# Mutating a nanobody against a bacterial regulator of ribonuclease activity B domain

## The starting design

The starting design was a 121-residue nanobody, modelled against the helices and strands of a bacterial regulator of ribonuclease activity B domain-containing protein. All structures and binding outcomes described here were computed, and none was measured.

Target sequence: MKKIASLLVGLVLAATSVGQTAPPISKSQLQSMFDSMRRDAPWNVDGPLLWGYFFTNKTPEPLRRAGEQLEVMGYRVVDLSERADAAASARWWLHVEKIETHTVESLHARNQELHALASKMSLNSYDGMDVGPVP

Starting nanobody: QVQLQESGGGLVQPGGSLRLSCAASGGLEYIFRLSWVRQAPGEGREWVSSIKLFGDSTFYADSVKGRFTIARDNVKNTLYLLMDSLKSDDTAVYYCAKYRRSGGSEYYDHWGQGTQVTVSS

Folding the sequences together gives this model.
């Protein structure tokens, strides 16, 4: 007897596009993120926060070079490692971070800048960002 | 601080289905990557599936591809694992886990308490 309780599976938008070129993170997605943080996060969304940024590649050397460039640009390299939880084309991750303040608009612009950097340095992707409180 | 709580585990026959849930207090929409990880008795932890906050990217271990589906509901702040065609090898405690934000060699910095899935022959 099959008992998939597929309750509201229609709310799962992120699972349907695996294997396609995804559009860049939109301003509306970032607005939703900021709204969620204002509602739920224990920090001041409008102040300095620890922003993390993630790049992926099939091999580590282009990421190492990108990390060096990002350090010159004021980022701190947190980690460059092989990831078991990623596709082979994105097996290696570079995690950098920076303490800064963002609005939806400035974060959108930052994402565009980092997508361009990934392209310029022939990385497989700029994979997005996360955020937490300043240590 | 985010807290994760799994539910939906249970006893099921081979070929059966279950849906696991992971409720996230403090919200999901700022957590870049969430994963399901499982641990069978006497074994190490095994990554099962991951989903990114942005984009439409989902990832699956080869052992579960085609049988398991990861999904998220940002309104309910809940991560799901839909498991079909269950086998005895799927018997394990299932955890949801948040990717580590800061340095070090550990992949995850927050874990749920786990939910037991038992597939009885």
């Amino acid at each position: 007897m099959k008992k998939i309780a597929s309750l509201l599976v229609g709310l799962v938008l992120a699972a349907t596009s695996v294997g396609q070129t995804a559009p860049p993170i939109s301003k509306s997605q970032l607005q939703s993120m900021f709204d969620s943080m204002r509602r739920d996060a224990p920090w001041n969304v409008d102040g300095p926060l620890l922003w993390g940024y993630f790049f992926t590649n099939k091999t580590p050397e282009p990421l190492r070079r990108a990390g060096e460039q990002l350090e010159v640009m004021g980022y701190r390299v947190v980690d460059l490692s092989e990831r078991a939880d990623a596709a082979a084309s994105a097996r290696w991750w570079l995690h950098v971070e920076k303490i800064e303040t963002h609005t939806v608009e400035s974060l959108h612009a930052r994402n565009q800048e980092l997508h361009a950097l990934a392209s310029k340095m022939s990385l497989n992707s700029y994979d997005g960002m996360d955020v937490g409180p300043v240590p | 601080q985010v807290q994760l709580q799994e539910s939906g585990g249970g006893l099921v026959q081979p070929g059966g289905s279950l849906r696991l849930s992971c409720a996230a207090s403090g919200g999901l929409e700022y957590i870049f990557r969430l994963s399901w990880v499982r641990q069978a008795p006497g074994e190490g932890r095994e990554w099962v599936s991951s989903i990114k906050l942005f984009g439409d990217s989902t990832f699956y271990a080869d052992s579960v591809k085609g049988r398991f589906t990861i999904a998220r509901d940002n309104v309910k702040n809940t991560l799901y694992l839909l498991m079909d065609s269950l086998k005895s090898d799927d018997t394990a405690v299932y955890y949801c886990a948040k990717y580590r934000r800061s340095g070090g060699s550990e992949y995850y910095d927050h874990w749920g308490q786990g939910t037991q899935v038992t597939v009885s022959s």

Residues are numbered sequentially along each chain, not by an antibody scheme.

In the binder's CDR1, Glu29 and Tyr30 lay against a helical part of the target, while Phe32 and Arg33 reached the strands around target Asp127. CDR2 contributed Lys52, also beside Asp127, and Phe54, which rested on a largely hydrophobic patch. CDR3 extended across the strands to the target loop carrying Arg83 and Asp85. In each round, a script made one mutation in the best design so far, called the parent.

## Round 1: E29G

Binder Glu29 lay against target Ser32 and Ser36 and formed a hydrogen bond with Ser32. Replacing it with glycine greatly improved predicted binding, and the variant became the parent.

Gly29 only grazed target Met33 and Ser36, but its neighbour Tyr30 gained contacts with target Ser36 and Ala41. Removing the side chain, or freeing the backbone, probably let CDR1 settle against the helix in a way that outweighed the lost hydrogen bond.

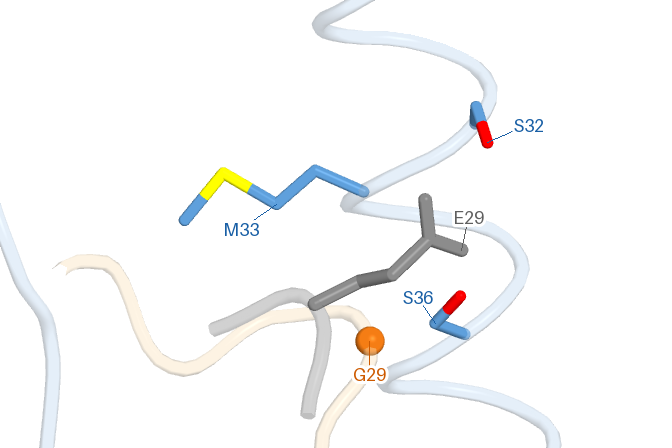
E29G is shown with the old side chain in gray, the new residue in orange, and target Ser32, Met33 and Ser36 in blue. In every panel, a dashed line is a polar contact in that particular model; the text counts only contacts that most of the models share.

## Round 2: G29F

The parent's Gly29, in faint contact with target Met33 and Ser36, was changed to phenylalanine. Predicted binding was greatly reduced, so glycine stayed.

The ring found no stable partner and the binder shifted, separating its Tyr30 from target Ala41, Phe32 from target Met129, and Trp47 from target Ala84. The added bulk seems to have disturbed the fit of the loop.

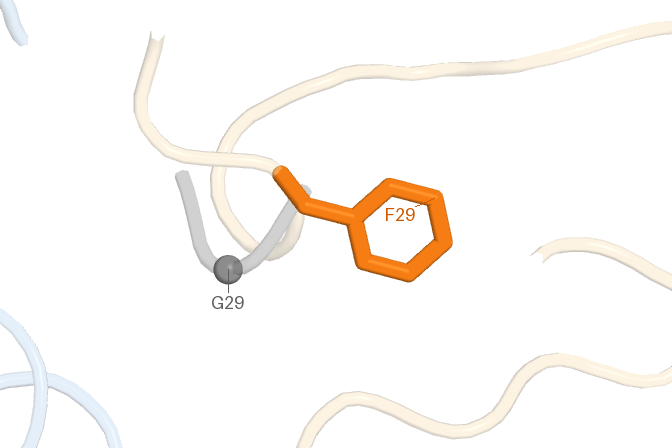
G29F is shown with the parent laid onto the variant's pose and no target residue near enough to draw.

## Round 3: G29L

Leucine was next placed at binder position 29, where glycine brushed target Met33 and Ser36. This sharply reduced predicted binding, and the parent was kept.

The variant could not be placed reliably on the target, leaving no contacts to interpret. A branched side chain may have obstructed the loop conformation that glycine allowed.

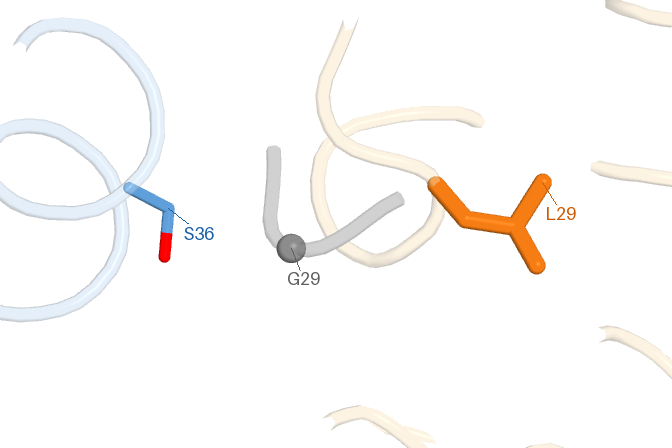
G29L is shown beside target Ser36, with the variant laid onto the parent's pose.

## Round 4: F32K

Binder Phe32 covered the target strand from Asp127 through Gly128 and Met129 to Asp130. With lysine in its place, predicted binding was greatly reduced, and the mutation was discarded.

No dependable binding orientation emerged. Lysine might seem suited to the two aspartates, but a glycine in a strand leaves a flat surface that an aromatic ring probably covers better than a flexible, charged chain.

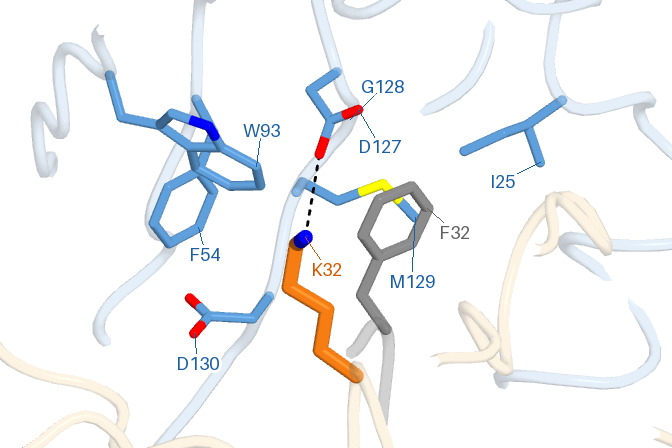
F32K is shown with target Ile25, Phe54, Trp93 and Asp127 through Asp130.

## Round 5: F54S

Serine replaced binder Phe54, which sat against target Ile25, Gln29, Met33 and Met129. Predicted binding was reduced, and phenylalanine was retained.

Ser54 kept only a marginal contact with Gln29. Elsewhere, binder Phe32 reached target Ile25, and framework residues Asn74 and Asn77 formed hydrogen bonds with target Arg39 and Asp40. These gains apparently did not repay the loss of a ring over the hydrophobic patch.

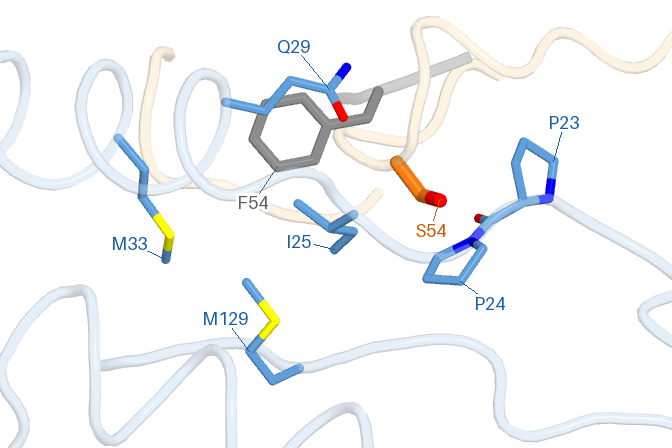
F54S is shown with target Pro23, Pro24, Ile25, Gln29, Met33 and Met129.

## Round 6: K52M

Binder Lys52 formed a salt bridge with target Asp127. Mutation to methionine, similar in length but uncharged, reduced predicted binding and was not carried forward.

Met52 scarcely met Asp127. The binder moved, its Tyr30 lost target Ser36, and its Arg33 approached the likewise positive target Arg83. A long nonpolar chain may have been a poor neighbour for the carboxylate, although the movement made the cause hard to isolate.

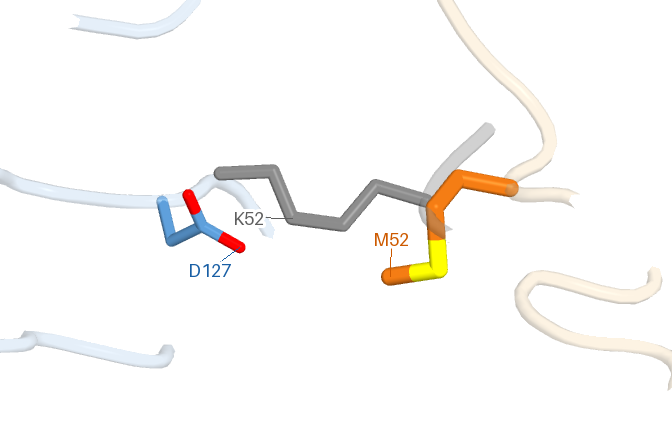
K52M is shown beside target Asp127.

## Round 7: K52Y

The same lysine, paired with target Asp127, was then exchanged for tyrosine. The result was a large reduction in predicted binding, so the parent stood.

Tyr52 made only glancing contact with target Trp93 and Asp127. In the altered pose, binder Phe32 lost target Asp127 and Gly128, while binder Tyr30 traded target Ser36 for Asp40. The ring was probably too bulky to fit without displacing CDR1.

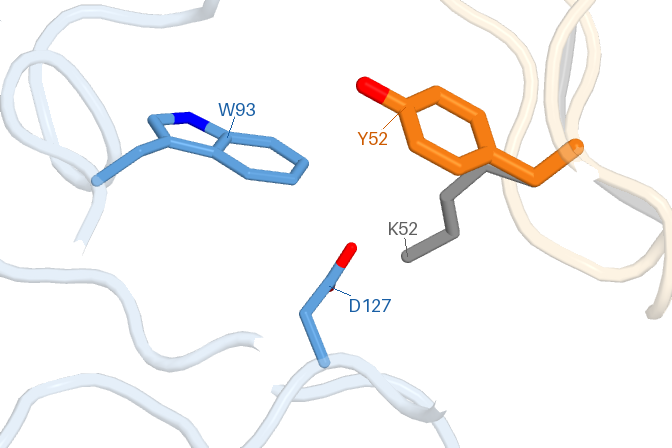
K52Y is shown with target Trp93 and Asp127.

## Round 8: Y107M

In CDR3, Tyr107 leaned on target Arg83. Substituting methionine left predicted binding essentially unchanged, and the parent kept its tyrosine.

Met107 lay along target Arg83, Ala84 and Asp85, and the backbone of binder Asn74 gained a hydrogen bond to target Arg39. This target loop appeared to accept either large side chain, and touching more residues brought no evident advantage.

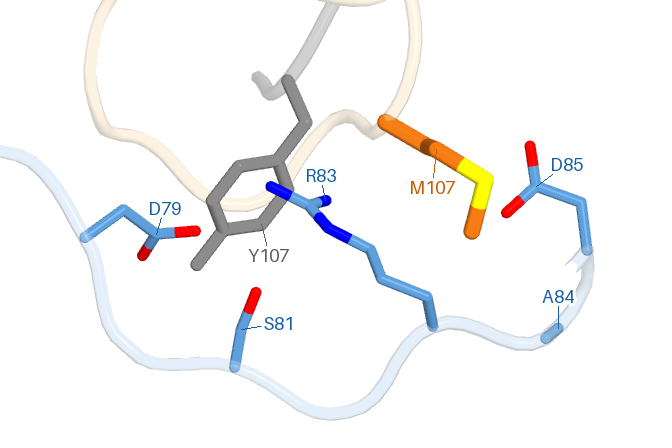
Y107M is shown with target Asp79, Ser81, Arg83, Ala84 and Asp85.

## Round 9: G29Y

Binder Gly29, still just touching target Met33 and Ser36, was mutated to tyrosine. Predicted binding was reduced, and glycine again remained.

Tyr29 nestled against target Met37, Ala41 and Trp43 and hydrogen-bonded to the Ala41 backbone. However, the binder shifted, drawing its Tyr30 off target Ser36 and its Phe32 off target Met129. The new contacts may explain why tyrosine cost less than phenylalanine or leucine, yet none of these matched glycine.

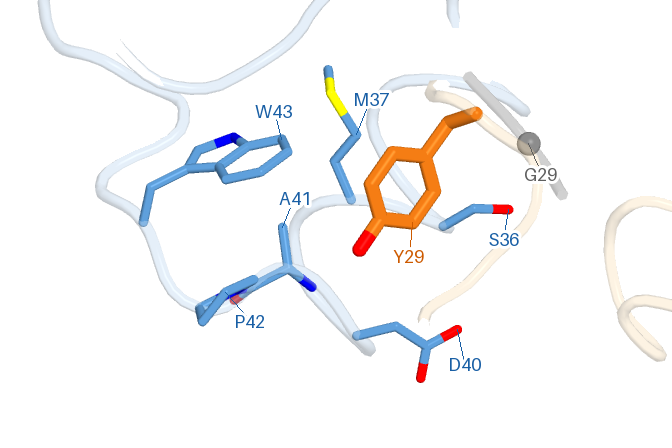
G29Y is shown with target Ser36, Met37 and Asp40 through Trp43, with the parent laid onto the variant's pose.

## Round 10: Y30M

Binder Tyr30 sat among target Met33, Ser36, Met37, Ala41 and Trp43. When methionine took its place, predicted binding was strongly reduced, and the variant was set aside.

Met30 touched target Met33, Met37 and Val131 but no longer engaged Ser36, Ala41 or Trp43. The pose changed, with binder Phe32 losing target Met129 and binder Tyr107 gaining a hydrogen bond to target Asp85. The site probably needed the breadth of a ring as well as hydrophobicity.

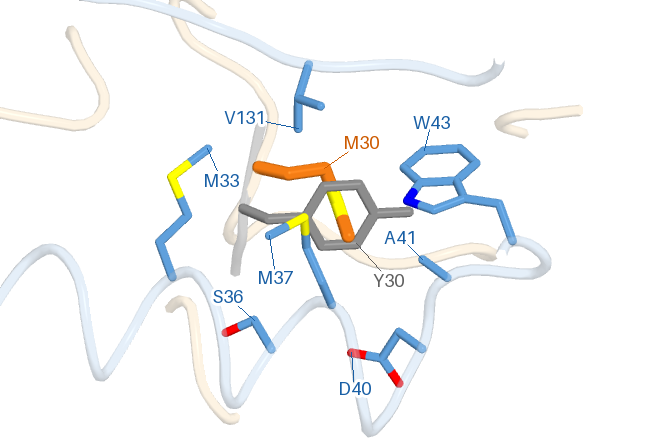
Y30M is shown with target Met33, Ser36, Met37, Asp40, Ala41, Trp43 and Val131.

## Round 11: Y30I

Isoleucine was substituted for the same tyrosine, which bridged the target's helical methionines and Trp43. Predicted binding was greatly reduced, leaving the parent in place.

The modelled complex was too uncertain for contacts to be assigned. Isoleucine is shorter and branches close to the backbone, so it plausibly could not span the same surface.

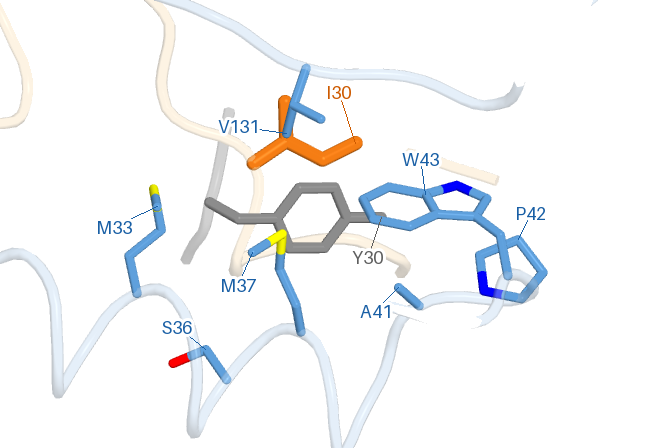
Y30I is shown with target Met33, Ser36, Met37, Ala41, Pro42, Trp43 and Val131.

## Round 12: G103S

Gly103 in CDR3 skimmed target Arg76 and Val78. After mutation to serine, predicted binding was about unchanged, and the mutation was not adopted.

Ser103 made only light contact with Val78. Binder Arg100 gained a salt bridge to target Asp79 but also came near the positive target Arg83. Those effects may have cancelled, or this peripheral position may simply have mattered little.

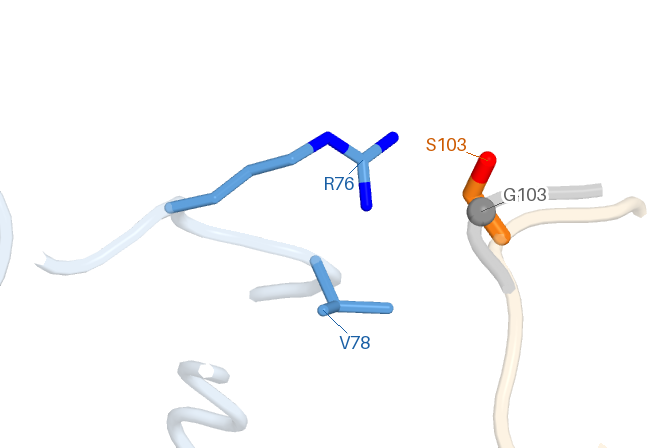
G103S is shown beside target Arg76 and Val78.

## Round 13: Y30L

Binder Tyr30, with its contacts to target Met33, Ser36, Met37, Ala41 and Trp43, was changed to leucine. The exchange greatly reduced predicted binding, and tyrosine was kept.

The variant had no well-defined position on the target. Together with methionine and isoleucine, leucine suggested that a nonpolar side chain alone was insufficient here, although these mutations did not separate the role of tyrosine's ring from that of its hydroxyl.

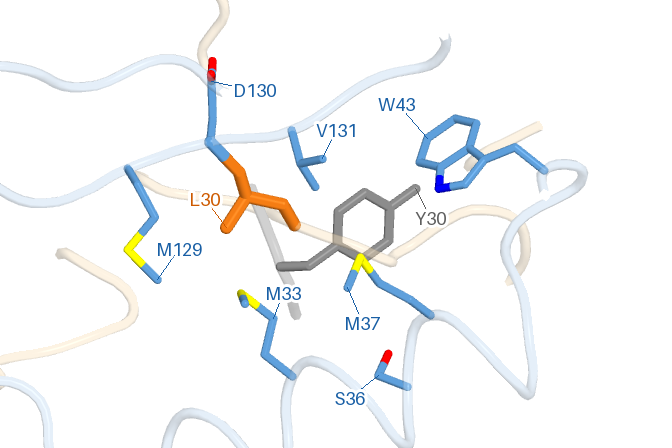
Y30L is shown with target Met33, Ser36, Met37, Trp43 and Met129 through Val131.

## Round 14: R33G

Binder Arg33 rested against target Trp93 and formed a salt bridge with target Asp127. Glycine at this position sharply reduced predicted binding, so arginine stayed.

No trustworthy pose was obtained. Arginine can lie against an aromatic ring while pairing with a carboxylate, and losing both interactions, perhaps along with some loop rigidity, was the likely cost.

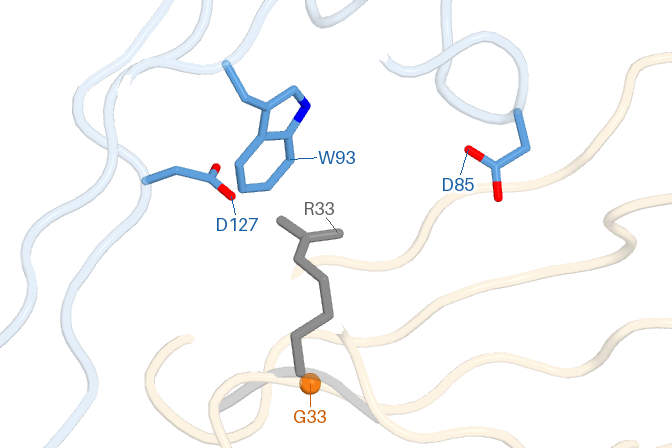
R33G is shown with target Asp85, Trp93 and Asp127.

## Round 15: K52N

Asparagine replaced binder Lys52, the other salt-bridge partner of target Asp127. Predicted binding was improved, and this variant became the parent.

Asn52 hardly touched Asp127, so the lysine's salt bridge had been dispensable. Hydrogen bonds appeared between the binder's Asn74 backbone and target Arg39 and between binder Asn77 and target Asp40, while binder Arg100 paired with target Asp79. Each had also appeared in a variant that did not improve, so the contacts alone do not explain the gain. A compact polar residue may have fitted beside Asp127 more easily than lysine, methionine or tyrosine, with binder Arg33 still balancing the charge.

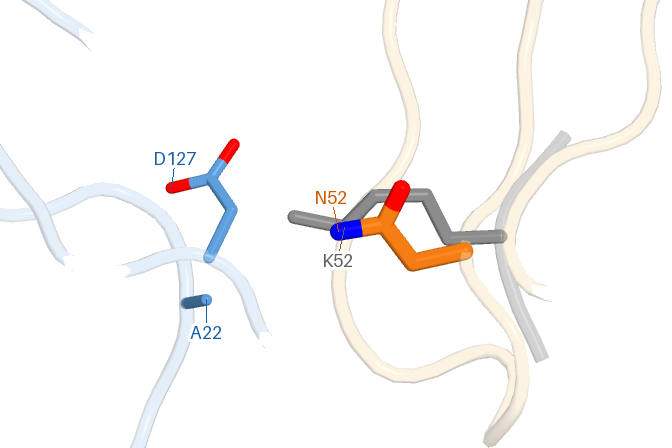
K52N is shown with target Ala22 and Asp127.

## The E29G/K52N design

The best design overall carried E29G/K52N. Its predicted binding was greatly improved over the start, and its interface was modelled with moderate confidence.

Final nanobody: QVQLQESGGGLVQPGGSLRLSCAASGGLGYIFRLSWVRQAPGEGREWVSSINLFGDSTFYADSVKGRFTIARDNVKNTLYLLMDSLKSDDTAVYYCAKYRRSGGSEYYDHWGQGTQVTVSS

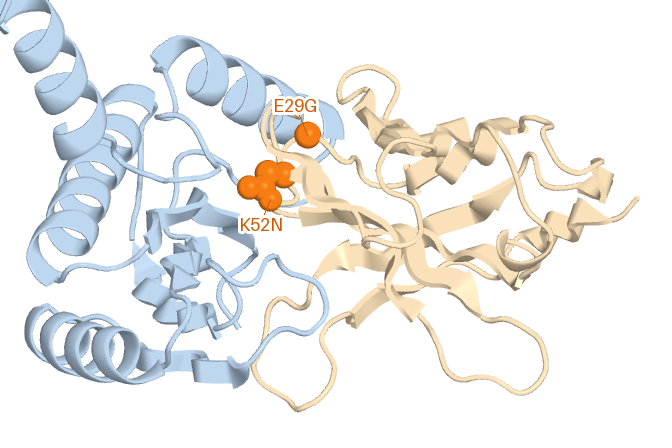
The whole final complex is shown with the target in pale blue, the binder in pale orange, and the E29G/K52N positions as orange spheres.

## What this target wants from a binder

The predictions favored an interface built around CDR1. They called for tyrosine at binder position 30 against target Met33, Met37 and Trp43, phenylalanine at 32 over the target's Asp127 to Asp130 strand, and arginine at 33 to meet both target Trp93 and Asp127. In CDR2, phenylalanine at 54 added hydrophobic cover for target Ile25, Met33 and Met129.

Beside these anchors, the predictions favored small residues, namely glycine at binder position 29 and asparagine at 52, even at the price of a hydrogen bond or salt bridge. CDR3 tolerated serine at 103 and methionine at 107, while its Tyr99, Arg101 and Tyr108 made contacts whose importance went untested.

The changes to avoid, by the same predictions, were bulky side chains at binder position 29, large uncharged ones at 52, aliphatic replacements at 30, lysine at 32, and truncation at 33 or 54.